# Designing a minibinder for a RelE/ParE family toxin

The target is a type II toxin-antitoxin system RelE/ParE family toxin from Nitrospirota.

Target sequence: MERGDLAFHPKASEEYIEALGWYAQCGEHLGQGFEQEIDRSLRLIADSPERWPHHEPHHRRILVRRFPYVIVYFLQGAKVWIVAIAHGHRKPGYWRSRTVPI

Starting binder: QKNYRKPYKPYVVKDENGEEMVLFELIENEDGDIEIFSNYGTFELTKKQYEKIAKKFPKMTAEEIIAEFKKLSQ

The two are predicted to dock like this:
Amino acid sequence: MERGDLAFHPKASEEYIEALGWYAQCGEHLGQGFEQEIDRSLRLIADSPERWPHHEPHHRRILVRRFPYVIVYFLQGAKVWIVAIAHGHRKPGYWRSRTVPI
Amino acid sequence: QKNYRKPYKPYVVKDENGEEMVLFELIENEDGDIEIFSNYGTFELTKKQYEKIAKKFPKMTAEEIIAEFKKLSQ
């Protein structure tokens, strides 16, 4: 069981790893910057999970600074589930089929 | 492996703190048009439009580039 409030859907983890690897190949500082901005956004979510706008009845999103990504998450009791690290080219709502354990 | 980012690398600028940021990324869609993704919006240009304005990028600010994308976008 994870510690703290955040958990990642496996496909969100895959999206993060793929994006990080690609930016690192484009430039060492871009990879580091992407990691920093994702971490910053995750901290903002953890600090104020109900602050960020709805896009669906239960899902919320935060724009990532400096990179064309959004983080999609939802709240399950005290847990925050990160369901997508979504590049702007992706079809809206493509992550809707992603389910999490209870 | 998905290569939706080919053939174009991110367009990188420096922010007010001197840190690198991605001003925009793009893909070439199935019709041969250029779809542009940024935190300031999404835009679609013909390939000819993009190639013409890309030659001017070294003489343009980030704000001017985004403004041109807005102007040219379909």
């Amino acid at each position: 069981m994870e510690r703290g409030d955040l958990a990642f859907h496996p496909k969100a983890s895959e999206e993060y790893i793929e994006a990080l690897g690609w930016y690192a190949q484009c430039g060492e500082h871009l990879g580091q910057g992407f990691e920093q901005e994702i971490d910053r956004s995750l901290r903002l979510i953890a600090d104020s999970p109900e602050r960020w706008p709805h896009h669906e009845p239960h899902h919320r999103r935060i724009l990532v600074r400096r990179f064309p990504y959004v983080i999609v998450y939802f709240l399950q009791g005290a847990k925050v589930w990160i369901v997508a690290i979504a590049h702007g080219h992706r079809k809206p709502g493509y992550w809707r089929s992603r389910t999490v354990p209870i | 492996q998905k290569n939706y980012r080919k053939p174009y690398k991110p367009y990188v600028v420096k922010d007010e703190n001197g840190e690198e940021m991605v001003l925009f990324e793009l893909i070439e869609n199935e019709d041969g048009d250029i779809e542009i993704f940024s935190n300031y919006g999404t835009f679609e240009l013909t390939k000819k439009q993009y190639e013409k304005i890309a030659k001017k990028f070294p003489k343009m600010t980030a704000e001017e580039i985004i403004a041109e994308f807005k102007k040219l976008s379909q």

All structures and binding effects here are computed rather than measured, and may be mistaken.

## The binder's second and third strands

Would E20D/I27V/F37I strengthen the starting binder's grip on the target?

Result: Yes, predicted binding improves, and this variant becomes the incumbent. Binder Asp20 keeps a backbone hydrogen bond to target Arg66, against which binder Glu19 now packs. Val27 reaches target His89, whereas Ile27 had no steady partner. Ile37 covers the target's His87–Gly88–His89 stretch as Phe37 did. No single mutation can be credited here.

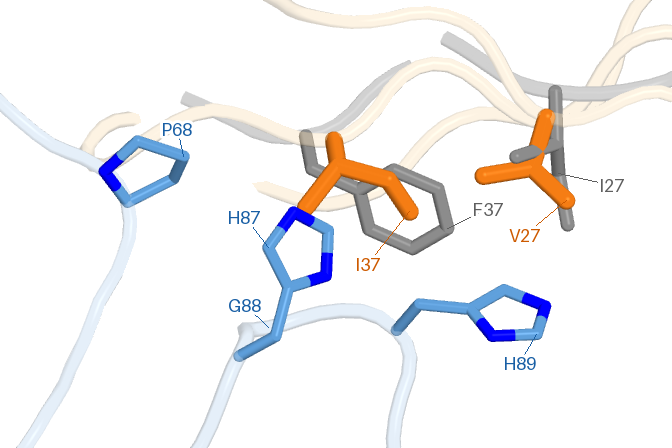
F37I and I27V beside target His87, Gly88 and His89, with old side chains gray, new ones orange and target residues blue. Dashes in these pictures mark polar contacts in a single prediction; the description keeps to bonds found in a majority of the models.

Would E19A disrupt binding?

Result: No, modelled binding looks undisturbed, and the incumbent stays. Binder Glu19, on the second strand, forms a salt bridge with target Arg66 but also lies near the negative target Glu37. Alanine gives up both attraction and repulsion, which may cancel.

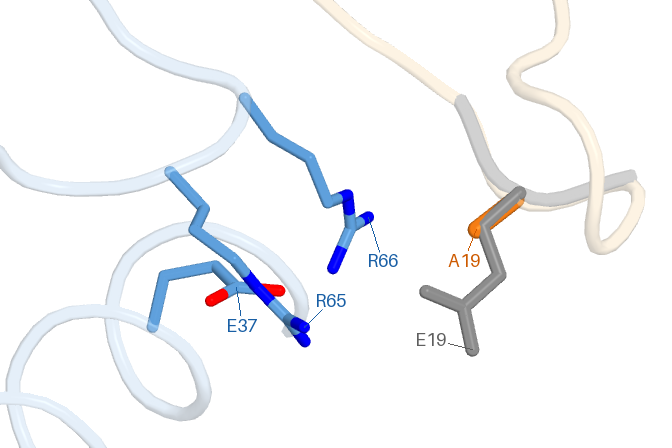
E19A with target Glu37, Arg65 and Arg66.

Is D20E/E25L/I37Y worth pursuing?

Result: No, it is predicted to bind far worse. Binder Glu25, on the second strand, packs against target Trp22, Tyr23 and Pro68 and hydrogen-bonds to Tyr23 and His87. Leucine cannot make those bonds and touches only Pro68 and His87. Binder Tyr37 retains just His89 of its three target partners, while Glu20 keeps its backbone bond. Either loss could matter.

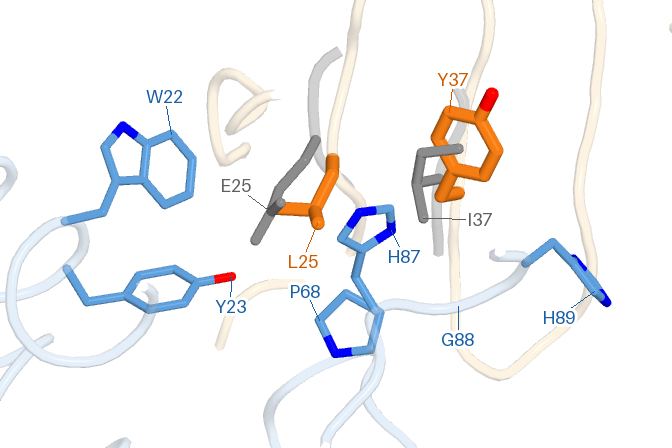
E25L and I37Y with target Trp22, Tyr23, Pro68, His87 and His89.

Does I37V/S38Y/N39H at least match the incumbent?

Result: No, it falls short in the prediction. Binder Val37 keeps isoleucine's partners, and Tyr38, like serine, only grazes target Pro68. In the following loop, binder Asn39 hydrogen-bonds to the backbone of target Val64 and Phe67, while histidine manages only Val64. That missing bond is a plausible contributor.

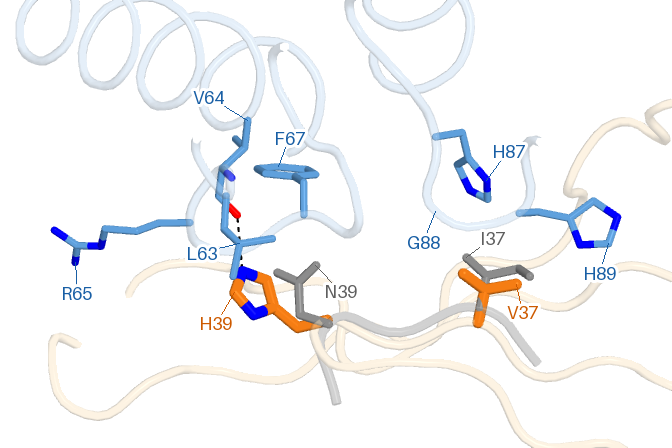
N39H and I37V with target Val64, Phe67, His87 and His89.

## The N-terminal loop and first strand

After N3V/R5H/I37L, does the binder hold the target more or less avidly?

Result: Less avidly, the model suggests. Binder position 3 has no steady contact either way, and Leu37 keeps isoleucine's partners. The clearest change is at binder Arg5, which packs on target Trp22 and hydrogen-bonds to Tyr69. The shorter histidine reaches neither, though leucine's different branching could also contribute.

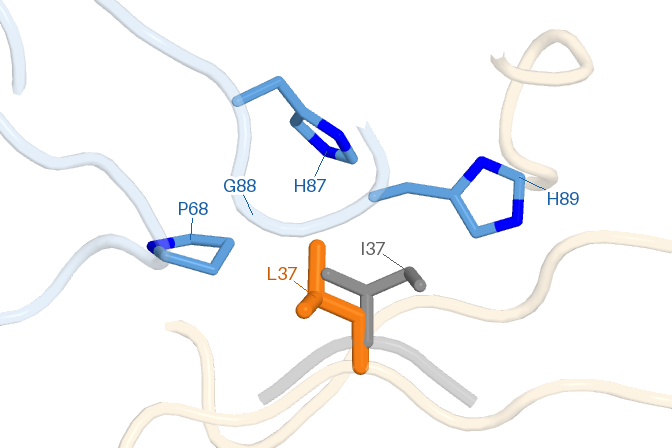
I37L with target Pro68, His87, Gly88 and His89.

Which direction does binding move with P10A?

Result: Upward, as computed, and this variant is the new incumbent. Binder Pro10, on the first strand, touches Trp22, Tyr23 and Cys26 of a target helix, while alanine touches only Trp22. However, the binder's N-terminal loop gains contacts: Gln1 with target Lys91, Tyr4 with His87, and Arg5 with His89 through a backbone hydrogen bond. Removing proline's rigid ring may let that loop settle better.

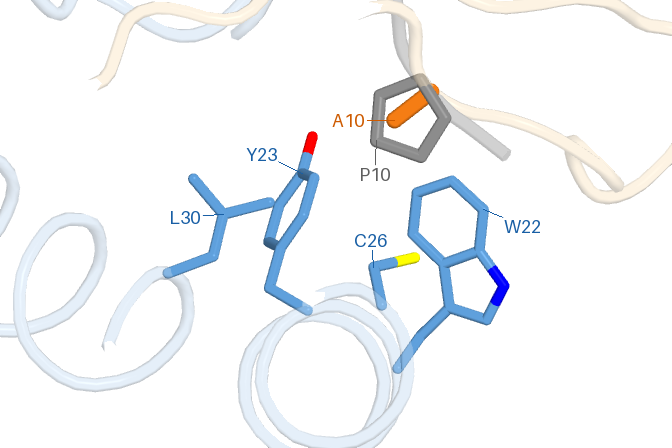
P10A with target Trp22, Tyr23, Cys26 and Leu30.

## Along the second strand and its neighbours

Would D20P/E25V/I37Y tighten the grip?

Result: No, the predicted grip is much weaker. No reliable bound arrangement emerges, so we can reason only from chemistry. Binder Pro20 constrains the backbone beside target Arg66, Val25 lacks glutamate's hydrogen-bonding group, and Tyr37 adds bulk against the target's His87–His89 stretch.

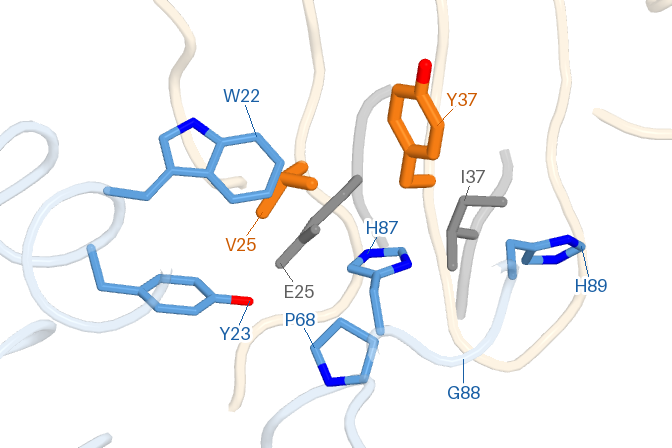
E25V and I37Y with target Trp22, Tyr23, Pro68, His87 and His89.

Would V27D disrupt binding?

Result: Yes, computed binding declines. Binder Asp27 trades valine's packing on target His89 for a hydrogen bond. Meanwhile, binder Arg5 loses its backbone bond to His89, and Lys6 its salt bridge to target Glu18. A charged group pays a price for shedding water, and the new bond may not repay it.

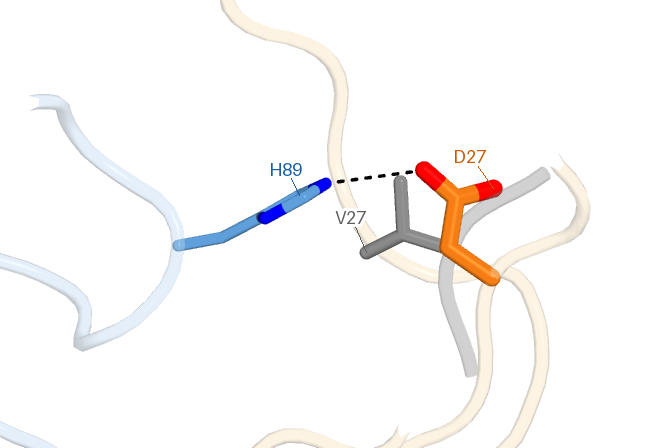
V27D with target His89.

Is E25K worth pursuing?

Result: No, it is expected to bind far worse. The model cannot place this binder with confidence. Lysine reverses the charge and cannot accept hydrogen bonds, so it probably cannot replace binder Glu25 between target Tyr23 and His87.

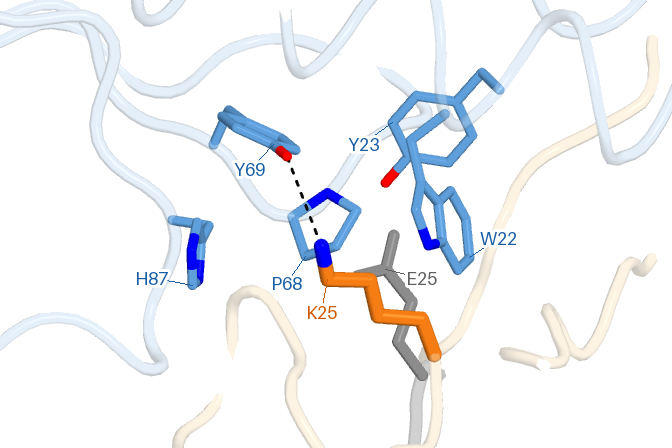
E25K with target Trp22, Tyr23, Pro68, Tyr69 and His87.

Does E25A clear the bar set by the incumbent?

Result: No, the prediction falls far below it. Again there is no dependable pose. Alanine adds neither charge nor bulk, so simply losing binder Glu25's bonds and packing seems enough to undo the modelled interface.

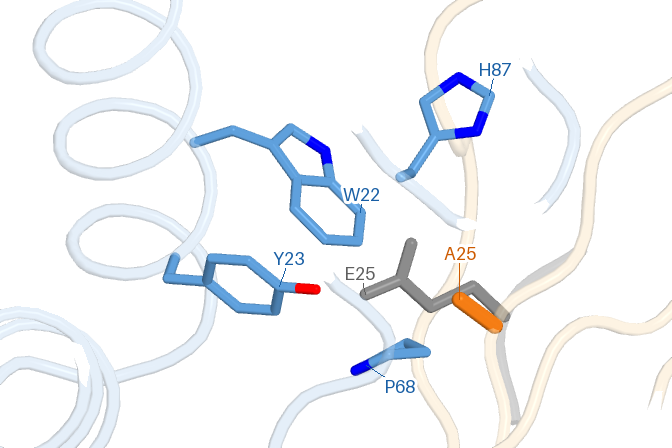
E25A with target Trp22, Tyr23, Pro68 and His87.

After D20E/M21Q/N29H, is binding more or less avid?

Result: Much less avid, by prediction. Yet binder Glu20 keeps the backbone bond to target Arg66, Gln21 packs on Arg66 as methionine did, and His29 loses only a glancing touch on target His89. These contacts do not explain so large a drop.

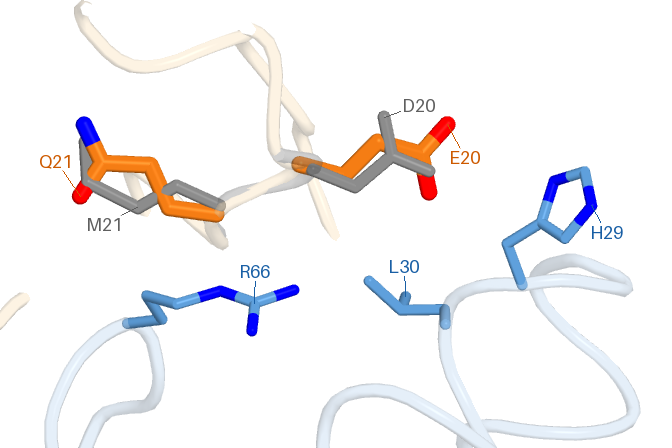
D20E and M21Q with target His29, Leu30 and Arg66.

Which way does binding move with K9D/V12A/E25Q?

Result: Steeply downward in the model. No trustworthy pose is found. Binder Lys9 only brushes target Trp22, but Val12 packs on target Leu30, which alanine may not reach. Gln25 keeps glutamate's size without its charge. With three mutations, we cannot tell whether glutamine alone would be tolerated.

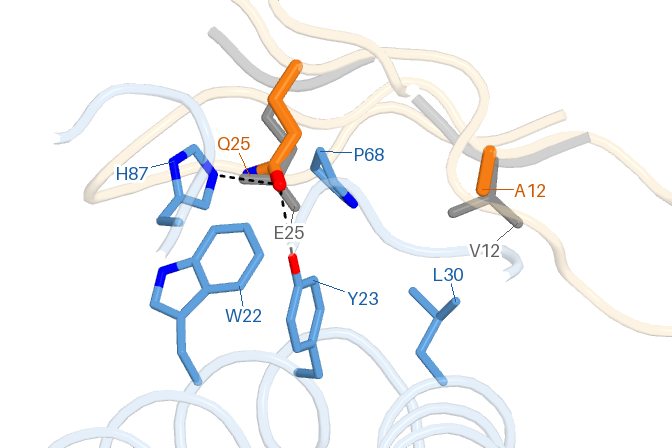
E25Q and V12A with target Trp22, Tyr23, Leu30, Pro68 and His87.

## The third strand, the loops and the contact with target Arg66

Would I37F strengthen the grip?

Result: No, predicted binding weakens sharply. Restoring binder Phe37 keeps the target's His87–His89 stretch covered and even adds Pro68. But binder Arg5 and Val27 lose their respective backbone bond and packing with target His89, and Asn39 loses its bond to target Phe67. The ring probably crowds its neighbours out of place, which suggests that F37I contributed to the first gain.

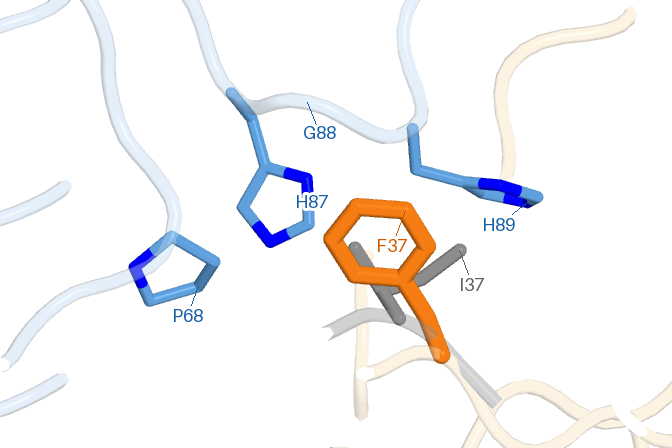
I37F with target Pro68, His87, Gly88 and His89.

Would Q1D/D15T/D20V disrupt binding?

Result: No, computed binding holds about level, and the incumbent remains. Binder Asp1 gains a salt bridge to target Arg90 and a hydrogen bond to the backbone of Lys91, while Thr15 loses a faint contact with target Arg66. Val20 keeps its backbone bond and adds packing on target His29. Elsewhere, binder Glu19 switches its salt bridge from Arg66 to Arg65, and Val22 leaves target Leu30. Gains and losses may balance.

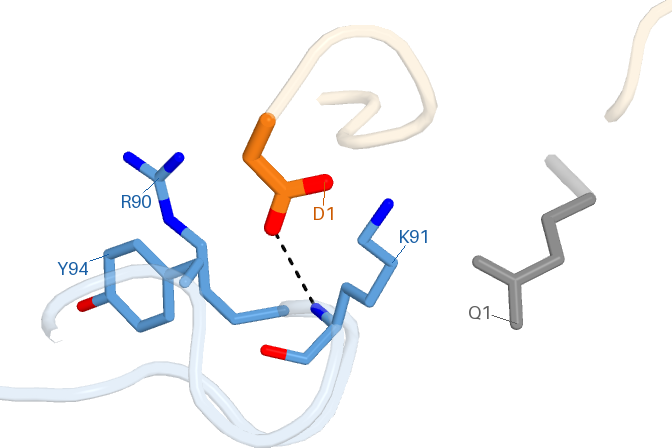
Q1D with target Arg90, Lys91 and Tyr94, the old binder laid onto the new pose.

Is N39Y worth pursuing?

Result: No, it binds worse in the model. Binder Tyr39 packs on target Leu63 but gives up asparagine's hydrogen bond to the Phe67 backbone. The histidine variant lost that same bond, so a small amide seems better suited here than a ring.

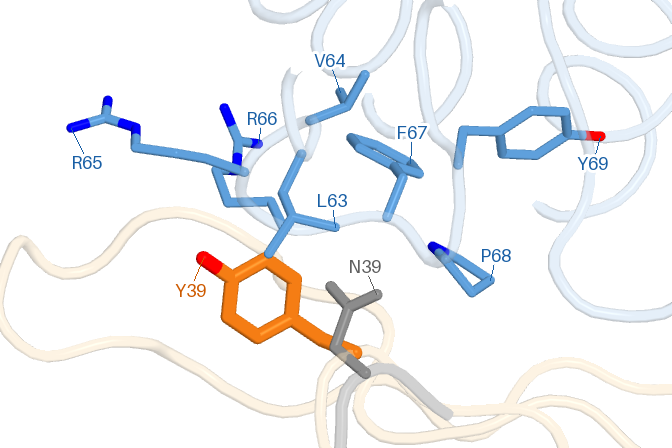
N39Y with the target stretch from Leu63 to Tyr69.

Does Y4E/V22A/E35D do at least as well as the incumbent?

Result: No, it is predicted to fall far short. Binder Glu4 gains a salt bridge to target Arg90 but loses tyrosine's packing on His87 and His89. Ala22 loses valine's packing on target Leu30, Phe67 and Pro68, along with a backbone-to-backbone bond to Arg66. The shorter Asp35 loses the hydrogen bond to target His89. Any of these could contribute.

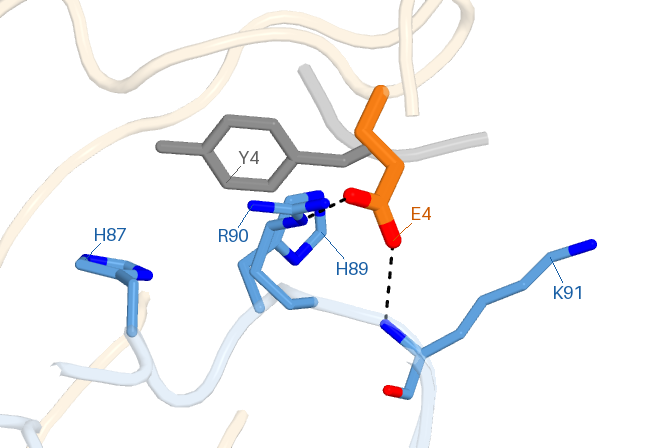
Y4E with target His87, His89, Arg90 and Lys91.

After D20Q, does the binder hold on more or less avidly?

Result: Apparently neither, since predicted binding is about unchanged, and the incumbent stays. Binder Gln20 keeps the bond to target Arg66. That bond runs through the backbone, which may explain why the side chain can vary.

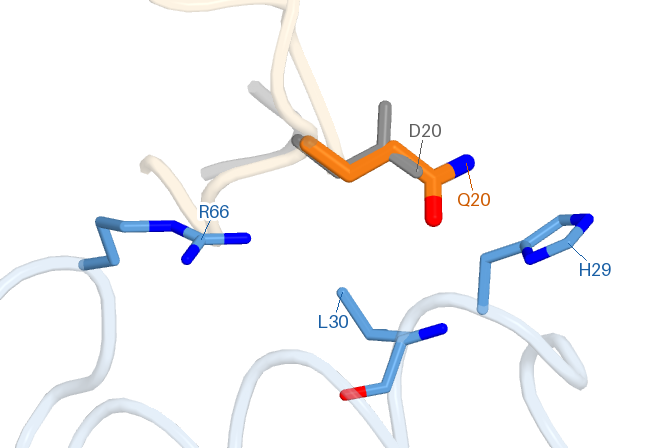
D20Q with target His29, Leu30 and Arg66.

## What this target wants

The best design carries P10A/E20D/I27V/F37I. It is predicted to bind better than the starting binder, with a confidently modelled interface.

Final binder: QKNYRKPYKAYVVKDENGEDMVLFELVENEDGDIEIISNYGTFELTKKQYEKIAKKFPKMTAEEIIAEFKKLSQ

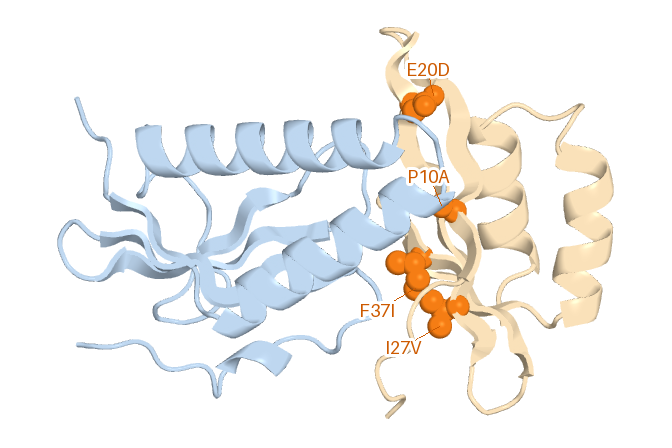
The final complex, target pale blue and binder pale orange, with side chains that differ from the start as orange spheres.

The predictions most clearly favor glutamate at binder position 25, bonding to target Tyr23 and His87. Every variant replacing it fares far worse, including lysine and alanine alone.

Against the target's His87–His89 stretch, they favor compact hydrophobic side chains: isoleucine over phenylalanine at binder position 37, and valine over aspartate at 27. They also prefer alanine to proline at 10, beside target Trp22, and asparagine to tyrosine at 39, facing the Phe67 backbone.

Binder Val22 and the second strand's backbone bonds to target Arg66 look worth preserving, as do Tyr4, Arg5, Val12 and Glu35, although these residues change only alongside others. Binder positions 19 and 20 appear more forgiving.

The changes to avoid are those that remove Glu25, put an aromatic ring at 37 or 39, or add an acidic side chain at 27. In these models, a new contact is no sure gain when it displaces established ones.